Side-chain requirements for a minibinder against an Enterococcus integrase-like domain

A binder at this site must cover exposed aromatic and aliphatic side chains while accommodating the arginines and lysines scattered around them. The target is an N-terminal phage integrase SAM-like domain-containing protein from Enterococcus, and the binder is a 70-residue design that meets it with two helices and a C-terminal loop.

Target sequence: SQSTMLFEEFFYKLFLPYYQGKVEERTYKNRLSTFKKNFSYFFKMELRKIRPIDIQKWQNNLLSKYKNSYVRNMYGIFQMSLDQAVVLGLLEKNPAKVIGNVKKRKTTVDFWTKEEFTKVISTFYIDDLY

Starting binder: SEEEKFEEADKLAEEASKTYSAFKKAKKKYPADSPEVKKRKKIAAKANLKLYAFRDENPEMSDLEDFFNQ

A model of the two together, with the target as the first chain:
Amino acid sequence: SQSTMLFEEFFYKLFLPYYQGKVEERTYKNRLSTFKKNFSYFFKMELRKIRPIDIQKWQNNLLSKYKNSYVRNMYGIFQMSLDQAVVLGLLEKNPAKVIGNVKKRKTTVDFWTKEEFTKVISTFYIDDLY
Amino acid sequence: SEEEKFEEADKLAEEASKTYSAFKKAKKKYPADSPEVKKRKKIAAKANLKLYAFRDENPEMSDLEDFFNQ
């Protein structure tokens, strides 16, 4: 078959360099071991043969061990990796989009954004916030 | 561990959300310069500061939105 690339090869040779270019170096270094741990489920699978059911089993396993925010973040990174595989012509469609991510909880967004908070902090003169 | 960091970030975000809601409720009830609104603003600002300080120290806690909004 012309399309025999394993997810492991894609992950190390293409995705990680792409991710490293998108985030600060400290972020990259902090996340590498977690990515290896959680994405190892897919490592020996051929990229084009990863099915929605494989992804659903993976997501359910993570949900059995971790909170929604952690699983949501990990799934989002995985989905982004397969989007990049599509961009590079290594995959025709992203099967992670068939399953979908866990829903974001409302309480994680109902506060000042970072941009808004920068303005808020300026309204406190040398203060006891710290 | 990274999962513990996500749990702490969730706790900090929940506190930031709770205190922000109280600030918004105070703004509906009282004038902007009232002691109650000023008090609730300060409480919410402290909670929000803890959240963002934690995220600055642990950049992997950034939402995927931060990744796409570069």

All structures and outcomes here are computed, and none has experimental confirmation. Each variant is compared with the parent sequence, meaning the best design up to that point. Substitutions arrive in groups, so their individual roles can only be inferred.

The E2Q/F23E/K42Q/A44V variant is predicted to bind worse than the starting sequence. The new glutamines give up the salt bridges from binder Glu2 to target Arg31 and from binder Lys42 to target Asp128. Binder positions 23 and 44 both lose contact with target Trp112. Lost charge pairing and a less covered tryptophan may each contribute, and the parent stays.

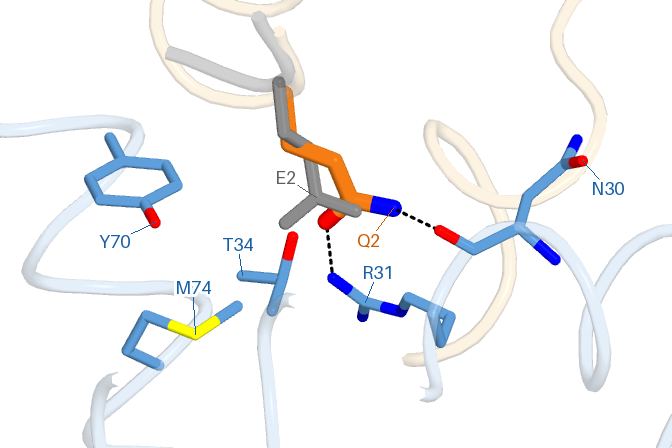
E2Q is shown with target Asn30, Arg31, Thr34 and Tyr70, with the old side chain gray, the new one orange and target residues blue. Each close-up shows one of several predicted models, with close polar atoms joined by dashes; some don't hold up in repeat predictions, and the text doesn't count them.

For D10E/L64V/F67I, the prediction is enhanced binding, and this becomes the parent sequence. Binder Glu10 keeps a hydrogen bond to target Ser69 but lacks the aspartate's salt bridge to Arg105, while the smaller loop residues release target Lys22, Gly76, Ile77 and Met80. These local losses do not explain the gain. Elsewhere, binder Glu2 adds a hydrogen bond to target Tyr70, and new contacts form with target Thr27 and Val109.

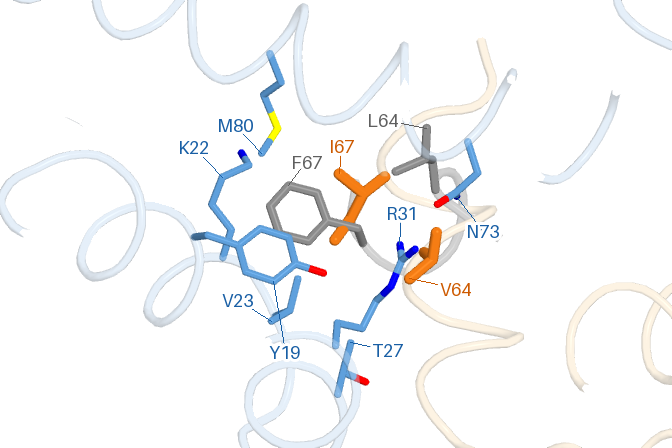
F67I and L64V are shown with target Tyr19, Lys22, Asn73 and Met80.

With E2K/Y20F/K42R, predicted binding weakens sharply. The binder can no longer be placed reliably, so its new contacts are unknown. One plausible cause is that Lys2 brings a positive charge to the binder position that paired with target Arg31.

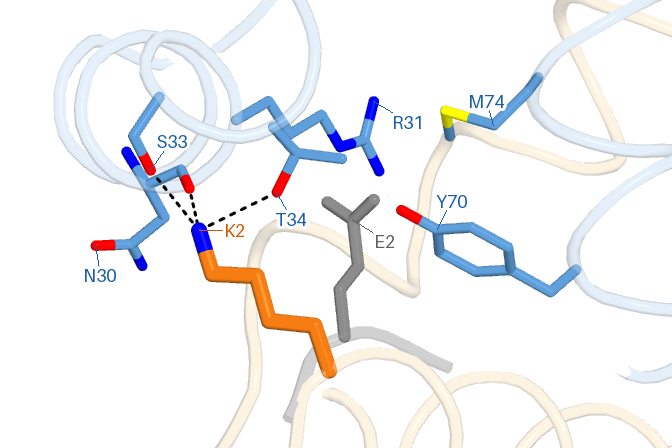
E2K is shown with target Arg31, Thr34 and Tyr70.

Introduced into the parent sequence, E3P/E7D/N48Q produces a predicted gain in binding, and all three substitutions are carried forward. In the second helix, binder Gln48 retains the asparagine's contacts with target Trp112 and Phe117, reaches Phe111 and hydrogen-bonds to the Trp112 backbone. Its extra methylene may suit a site where backbone groups lie among aromatic rings. Binder Pro3, in the opening helical turn where proline is often tolerated, still rests against target Tyr66 and Tyr70. Binder Asp7 contacts target Lys67 without the former salt bridge.

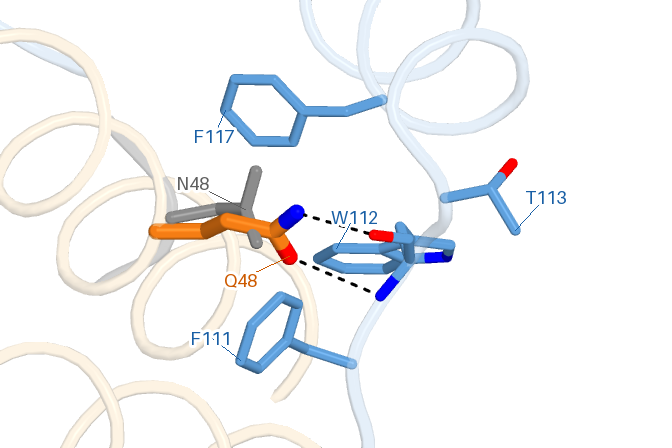
N48Q is shown with target Phe111, Trp112 and Phe117.

Compared with the parent sequence, E2R/S17Q/A44I/E60W gives much looser modelled binding. Binder Arg2 replaces the salt bridge to target Arg31 with a close approach of like charges, a likely penalty. Binder Gln17 also loses target Val109, and binder Trp60 loses the contact with target Arg31 and the hydrogen bond to Asn30. Binder Ile44 remains against target Trp112.

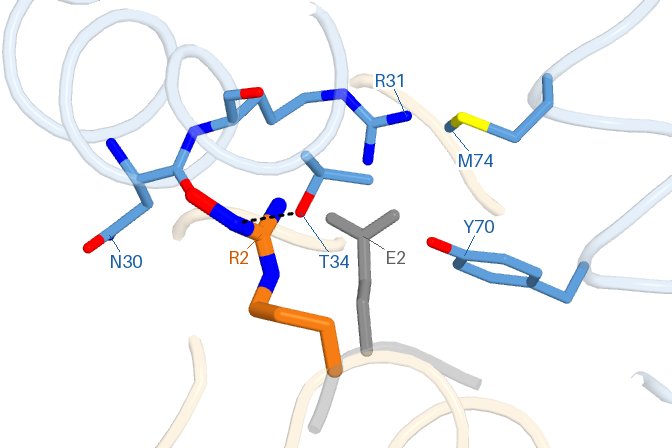
E2R is shown with target Asn30, Arg31 and Thr34.

The F23L/L51K/E60K variant is predicted to bind far worse, and no dependable structure of the complex emerges. In the parent, binder Phe23 and Leu51 cover target Trp112 and Phe111, and binder Glu60 lies against target Arg31. The lysines would put charge into a nonpolar contact and beside an arginine, and either could be costly.

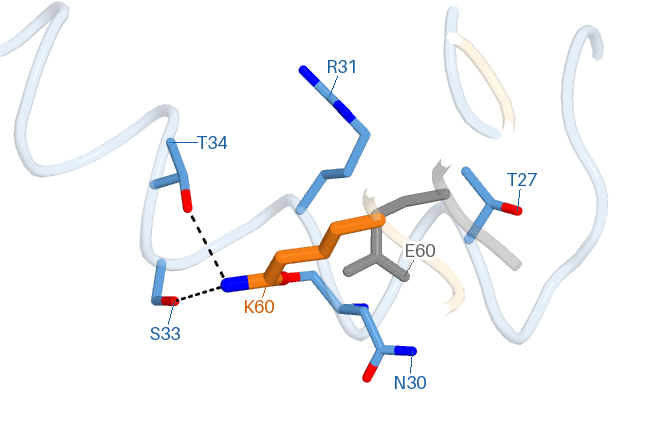
E60K is shown with target Thr27, Asn30 and Arg31.

For Q48N/P59T/V64Y, the prediction is greatly reduced binding. Binder Asn48 keeps the hydrogen bond to the target Trp112 backbone but no longer reaches Phe111, so that bond is not unique to glutamine. In the loop, binder position 59 trades contact with target Arg26 for a hydrogen bond to Thr27, and position 64 moves from target Asn73 to Gly76, Met80 and Asn101. The binder helices meanwhile lose contacts with target Ser69, Val109 and Trp112, which may outweigh what the loop gains.

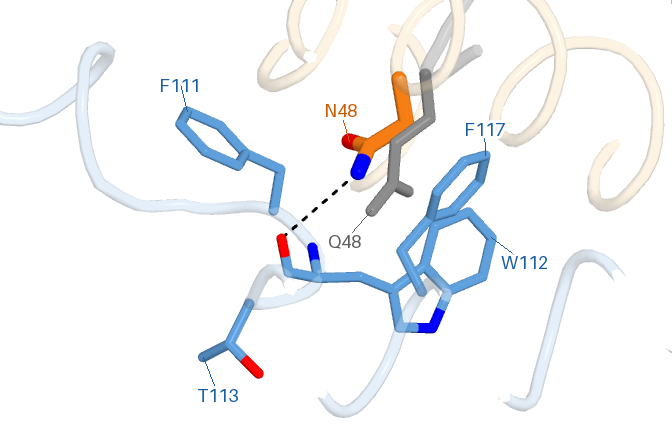
Q48N is shown with target Phe111, Trp112 and Phe117.

With E2D/P3K/F6K/V64D, computed binding falls steeply, and the binder's placement becomes uncertain. In the parent, binder Pro3 and Phe6 both lie against target Tyr70, while binder Phe6 and Val64 meet target Asn73. Turning all three nonpolar residues into charged ones probably makes this surface harder to bury.

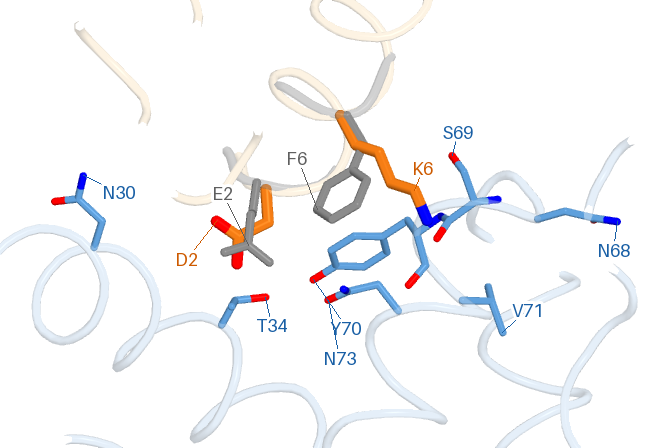
E2D and F6K, overlaid on the parent's pose, are shown with target Thr34, Ser69, Tyr70 and Asn73.

Introduced into the parent sequence, K41W/Q48L/E60N/I67H produces a large predicted loss in binding. The binder shifts, and its position 41 leaves target Trp112 and Phe124 for Lys119 and Val120. The side chain of binder Leu48 cannot hydrogen-bond to the target backbone and also loses target Phe111, while binder Ser17 loses its bond to the target Asp110 backbone. Binder Asn60 retains only target Arg31. New contacts, including binder His67 with target Met80, apparently do not compensate.

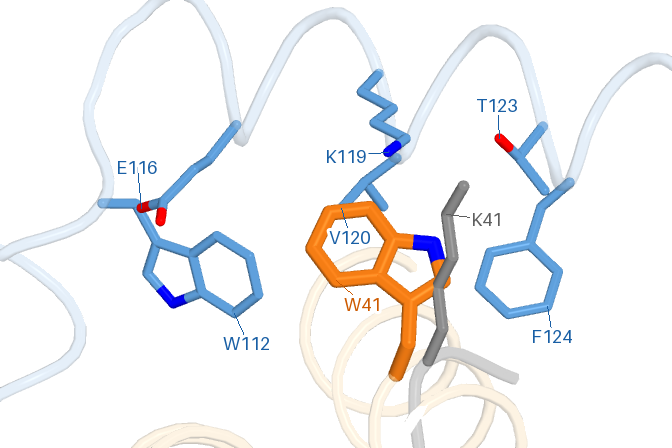
K41W is shown with target Trp112, Lys119, Val120 and Phe124.

Compared with the parent sequence, E10Q/Y52E/N69K gives looser modelled binding. Binder Glu10 forms a salt bridge with target Arg105 in the current parent, and glutamine reduces this to a hydrogen-bonded contact. Binder Glu52 gains a salt bridge to target Lys114 and still meets Phe117, but nearby binder Leu49 loses target Ile121. Binder position 69 stays peripheral. A new ion pair thus does not ensure a net gain.

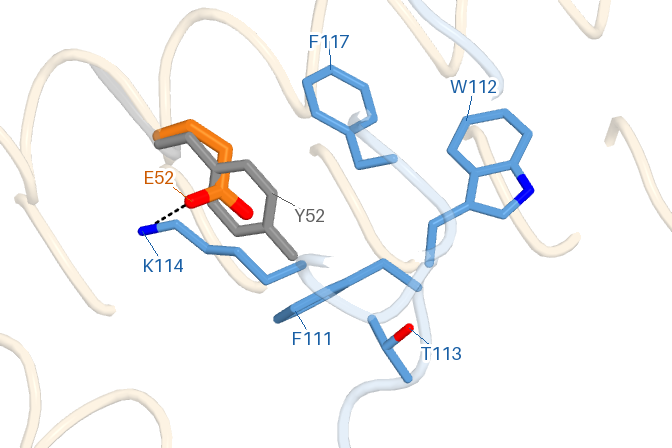
Y52E is shown with target Trp112, Lys114 and Phe117.

The E8K/A13I/Y20F/F54Y variant is predicted to bind better and becomes the parent sequence. Where binder Ala13 only grazed the target, Ile13 extends from the first helix to target Arg105 and Val109, and binder Glu10 gains packing against target Ser69 and Arg105. Filling this space is a plausible source of the gain. Binder Phe20 keeps the tyrosine's contacts with target Asp110, Phe111 and Trp112, which suggests that Y20F alone does not account for the earlier E2K/Y20F/K42R result. Binder positions 8 and 54 make no persistent target contact before or after.

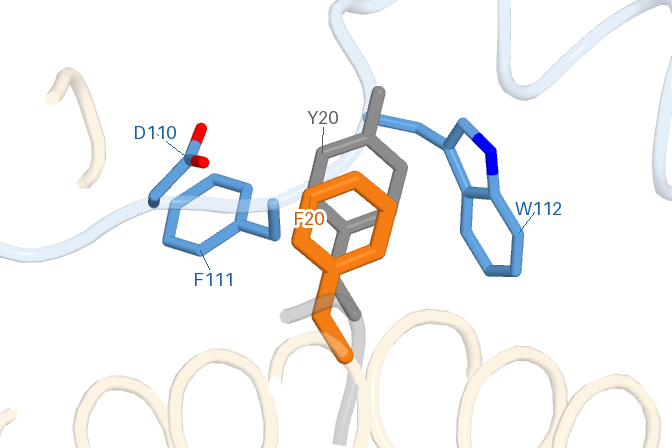
Y20F is shown with target Asp110, Phe111 and Trp112.

For P3E/E10D/F20Y/V64L, which restores four starting residues, the prediction is much reduced binding. Binder positions 3, 20 and 64 keep the same partners, which for position 64 are now target Gly76, Ile77 and Met80. The clearest local change is that binder Asp10 hydrogen-bonds to target Ser69 but loses Arg105. Aspartate reaches that arginine in the starting design, so any advantage of glutamate seems to depend on its surroundings. Hydrogen bonds to target Tyr70, Asn73 and Lys104 also disappear.

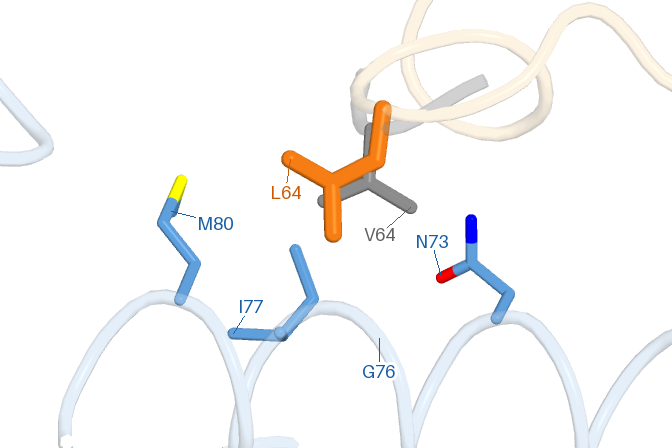
V64L is shown with target Asn73, Gly76, Ile77 and Met80.

With E2D/P3K/Q48Y/R55W, predicted binding weakens greatly. Binder Asp2 preserves the salt bridge to target Arg31 but not the hydrogen bond to Tyr70, and binder Lys3 largely withdraws from target Tyr66 and Tyr70. Binder Tyr48 still bonds to the target backbone but loses target Phe111, and binder Ile13 loses its packing. Binder Trp55 removes a like-charge approach to target Lys114 and makes no lasting contact of its own.

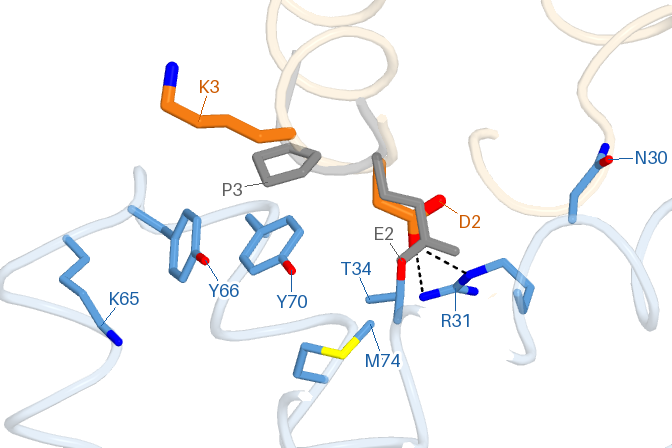
E2D and P3K are shown with target Arg31, Tyr66 and Tyr70.

Introduced into the parent sequence, I13H/K46I/L51W/P59Y produces a large computed loss in binding. Binder His13 keeps target Val109 but exchanges Arg105 for Phe111, and binder Glu10 loses its packing against target Ser69 and Arg105. Binder Ile46 drops the contact with target Leu129. The added bulk appears to bring little, since binder Trp51 meets only target Phe111, as leucine did, and binder Tyr59 merely brushes the surface.

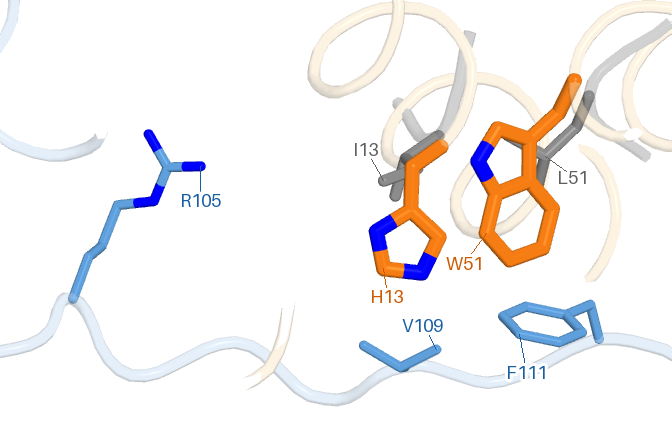
I13H and L51W are shown with target Arg105, Val109 and Phe111.

Compared with the parent sequence, F23R/A45G/I67L gives far looser modelled binding. Binder Arg23 still contacts target Trp112, but binder Gly45 lacks the methyl group that rested on target Phe124, and glycine may also destabilize the helix. Binder position 67 loses its backbone hydrogen bond to target Arg105, and contacts from the first helix to target Val109 and Asp110 are lost.

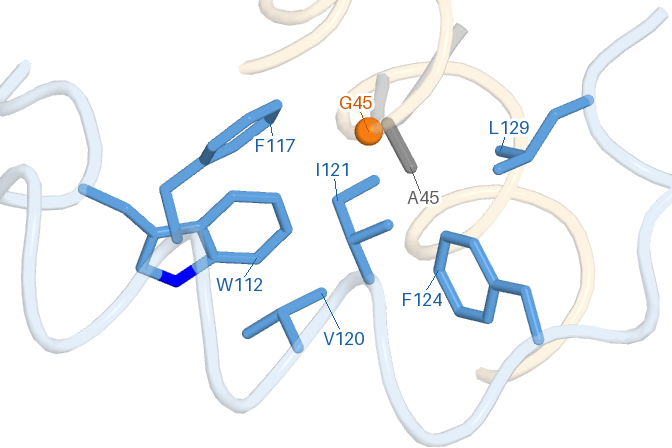
A45G is shown with target Trp112, Phe117, Ile121, Phe124 and Leu129.

The P3D/E10Q/I67V variant is predicted to bind far worse, and the parent is retained. Binder Asp3 keeps target Tyr66 and Tyr70 and adds a hydrogen bond to the Lys67 backbone, so the cost more likely lies around target Arg105. That arginine loses its salt bridge with binder position 10, its packing with binder Ile13 and its hydrogen bond to the binder backbone at position 67.

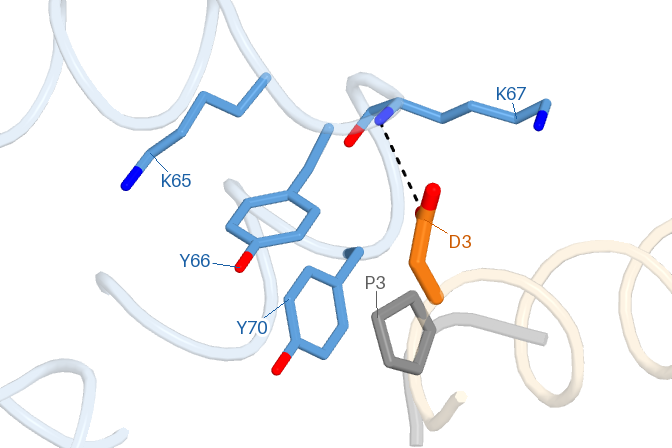
P3D is shown with target Tyr66, Lys67 and Tyr70.

The best design overall is E3P/E7D/E8K/D10E/A13I/Y20F/N48Q/F54Y/L64V/F67I. It is predicted to bind far better than the starting design, and its interface is modelled with confidence.

Final binder: SEPEKFDKAEKLIEEASKTFSAFKKAKKKYPADSPEVKKRKKIAAKAQLKLYAYRDENPEMSDVEDIFNQ

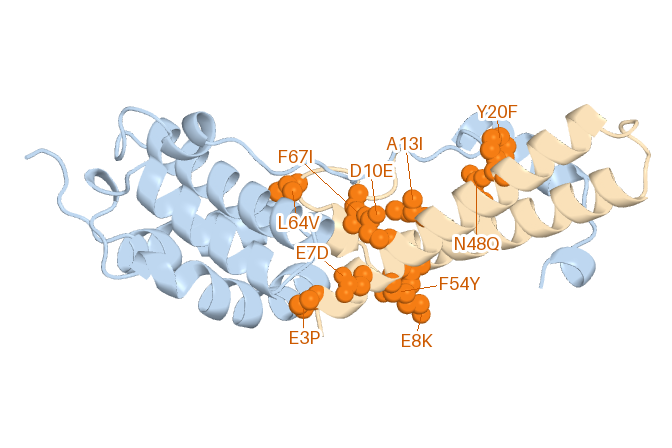
The final complex is shown with the target pale blue, the binder pale orange and side chains that differ from the start as orange spheres.

The predictions favor a binder that pairs acids with the target's arginines and covers its hydrophobic groups, although no substitution is tested alone. In the first helix, they favor binder Glu2 against target Arg31, binder Pro3 and Phe6 against target Tyr70, and binder Glu10 with the branched, nonpolar Ile13 against target Arg105. Along target Asp110 to Trp112, they favor aromatic rings at binder positions 20 and 23, with binder Ser17 and Gln48 hydrogen-bonding to the exposed target backbone. Of the residues tried at position 48, only glutamine also reaches target Phe111. Binder Ala45 covers target Phe124, and binder Leu49 covers target Phe117, Ile121 and Leu129. In the binder loop, Glu60, Val64 and Ile67 are preferred, though the contacts explain this less well.

The predictions disfavor variants with positive charge at binder positions 2 or 60, charged replacements for the nonpolar residues at 3, 6, 23 and 51, loss of the acid at 10, or glycine at 45. They also argue against adding bulky aromatics at 41, 48, 51 or 64, and against gaining a new contact at the expense of the helices' hold on the target from Arg105 to Trp112.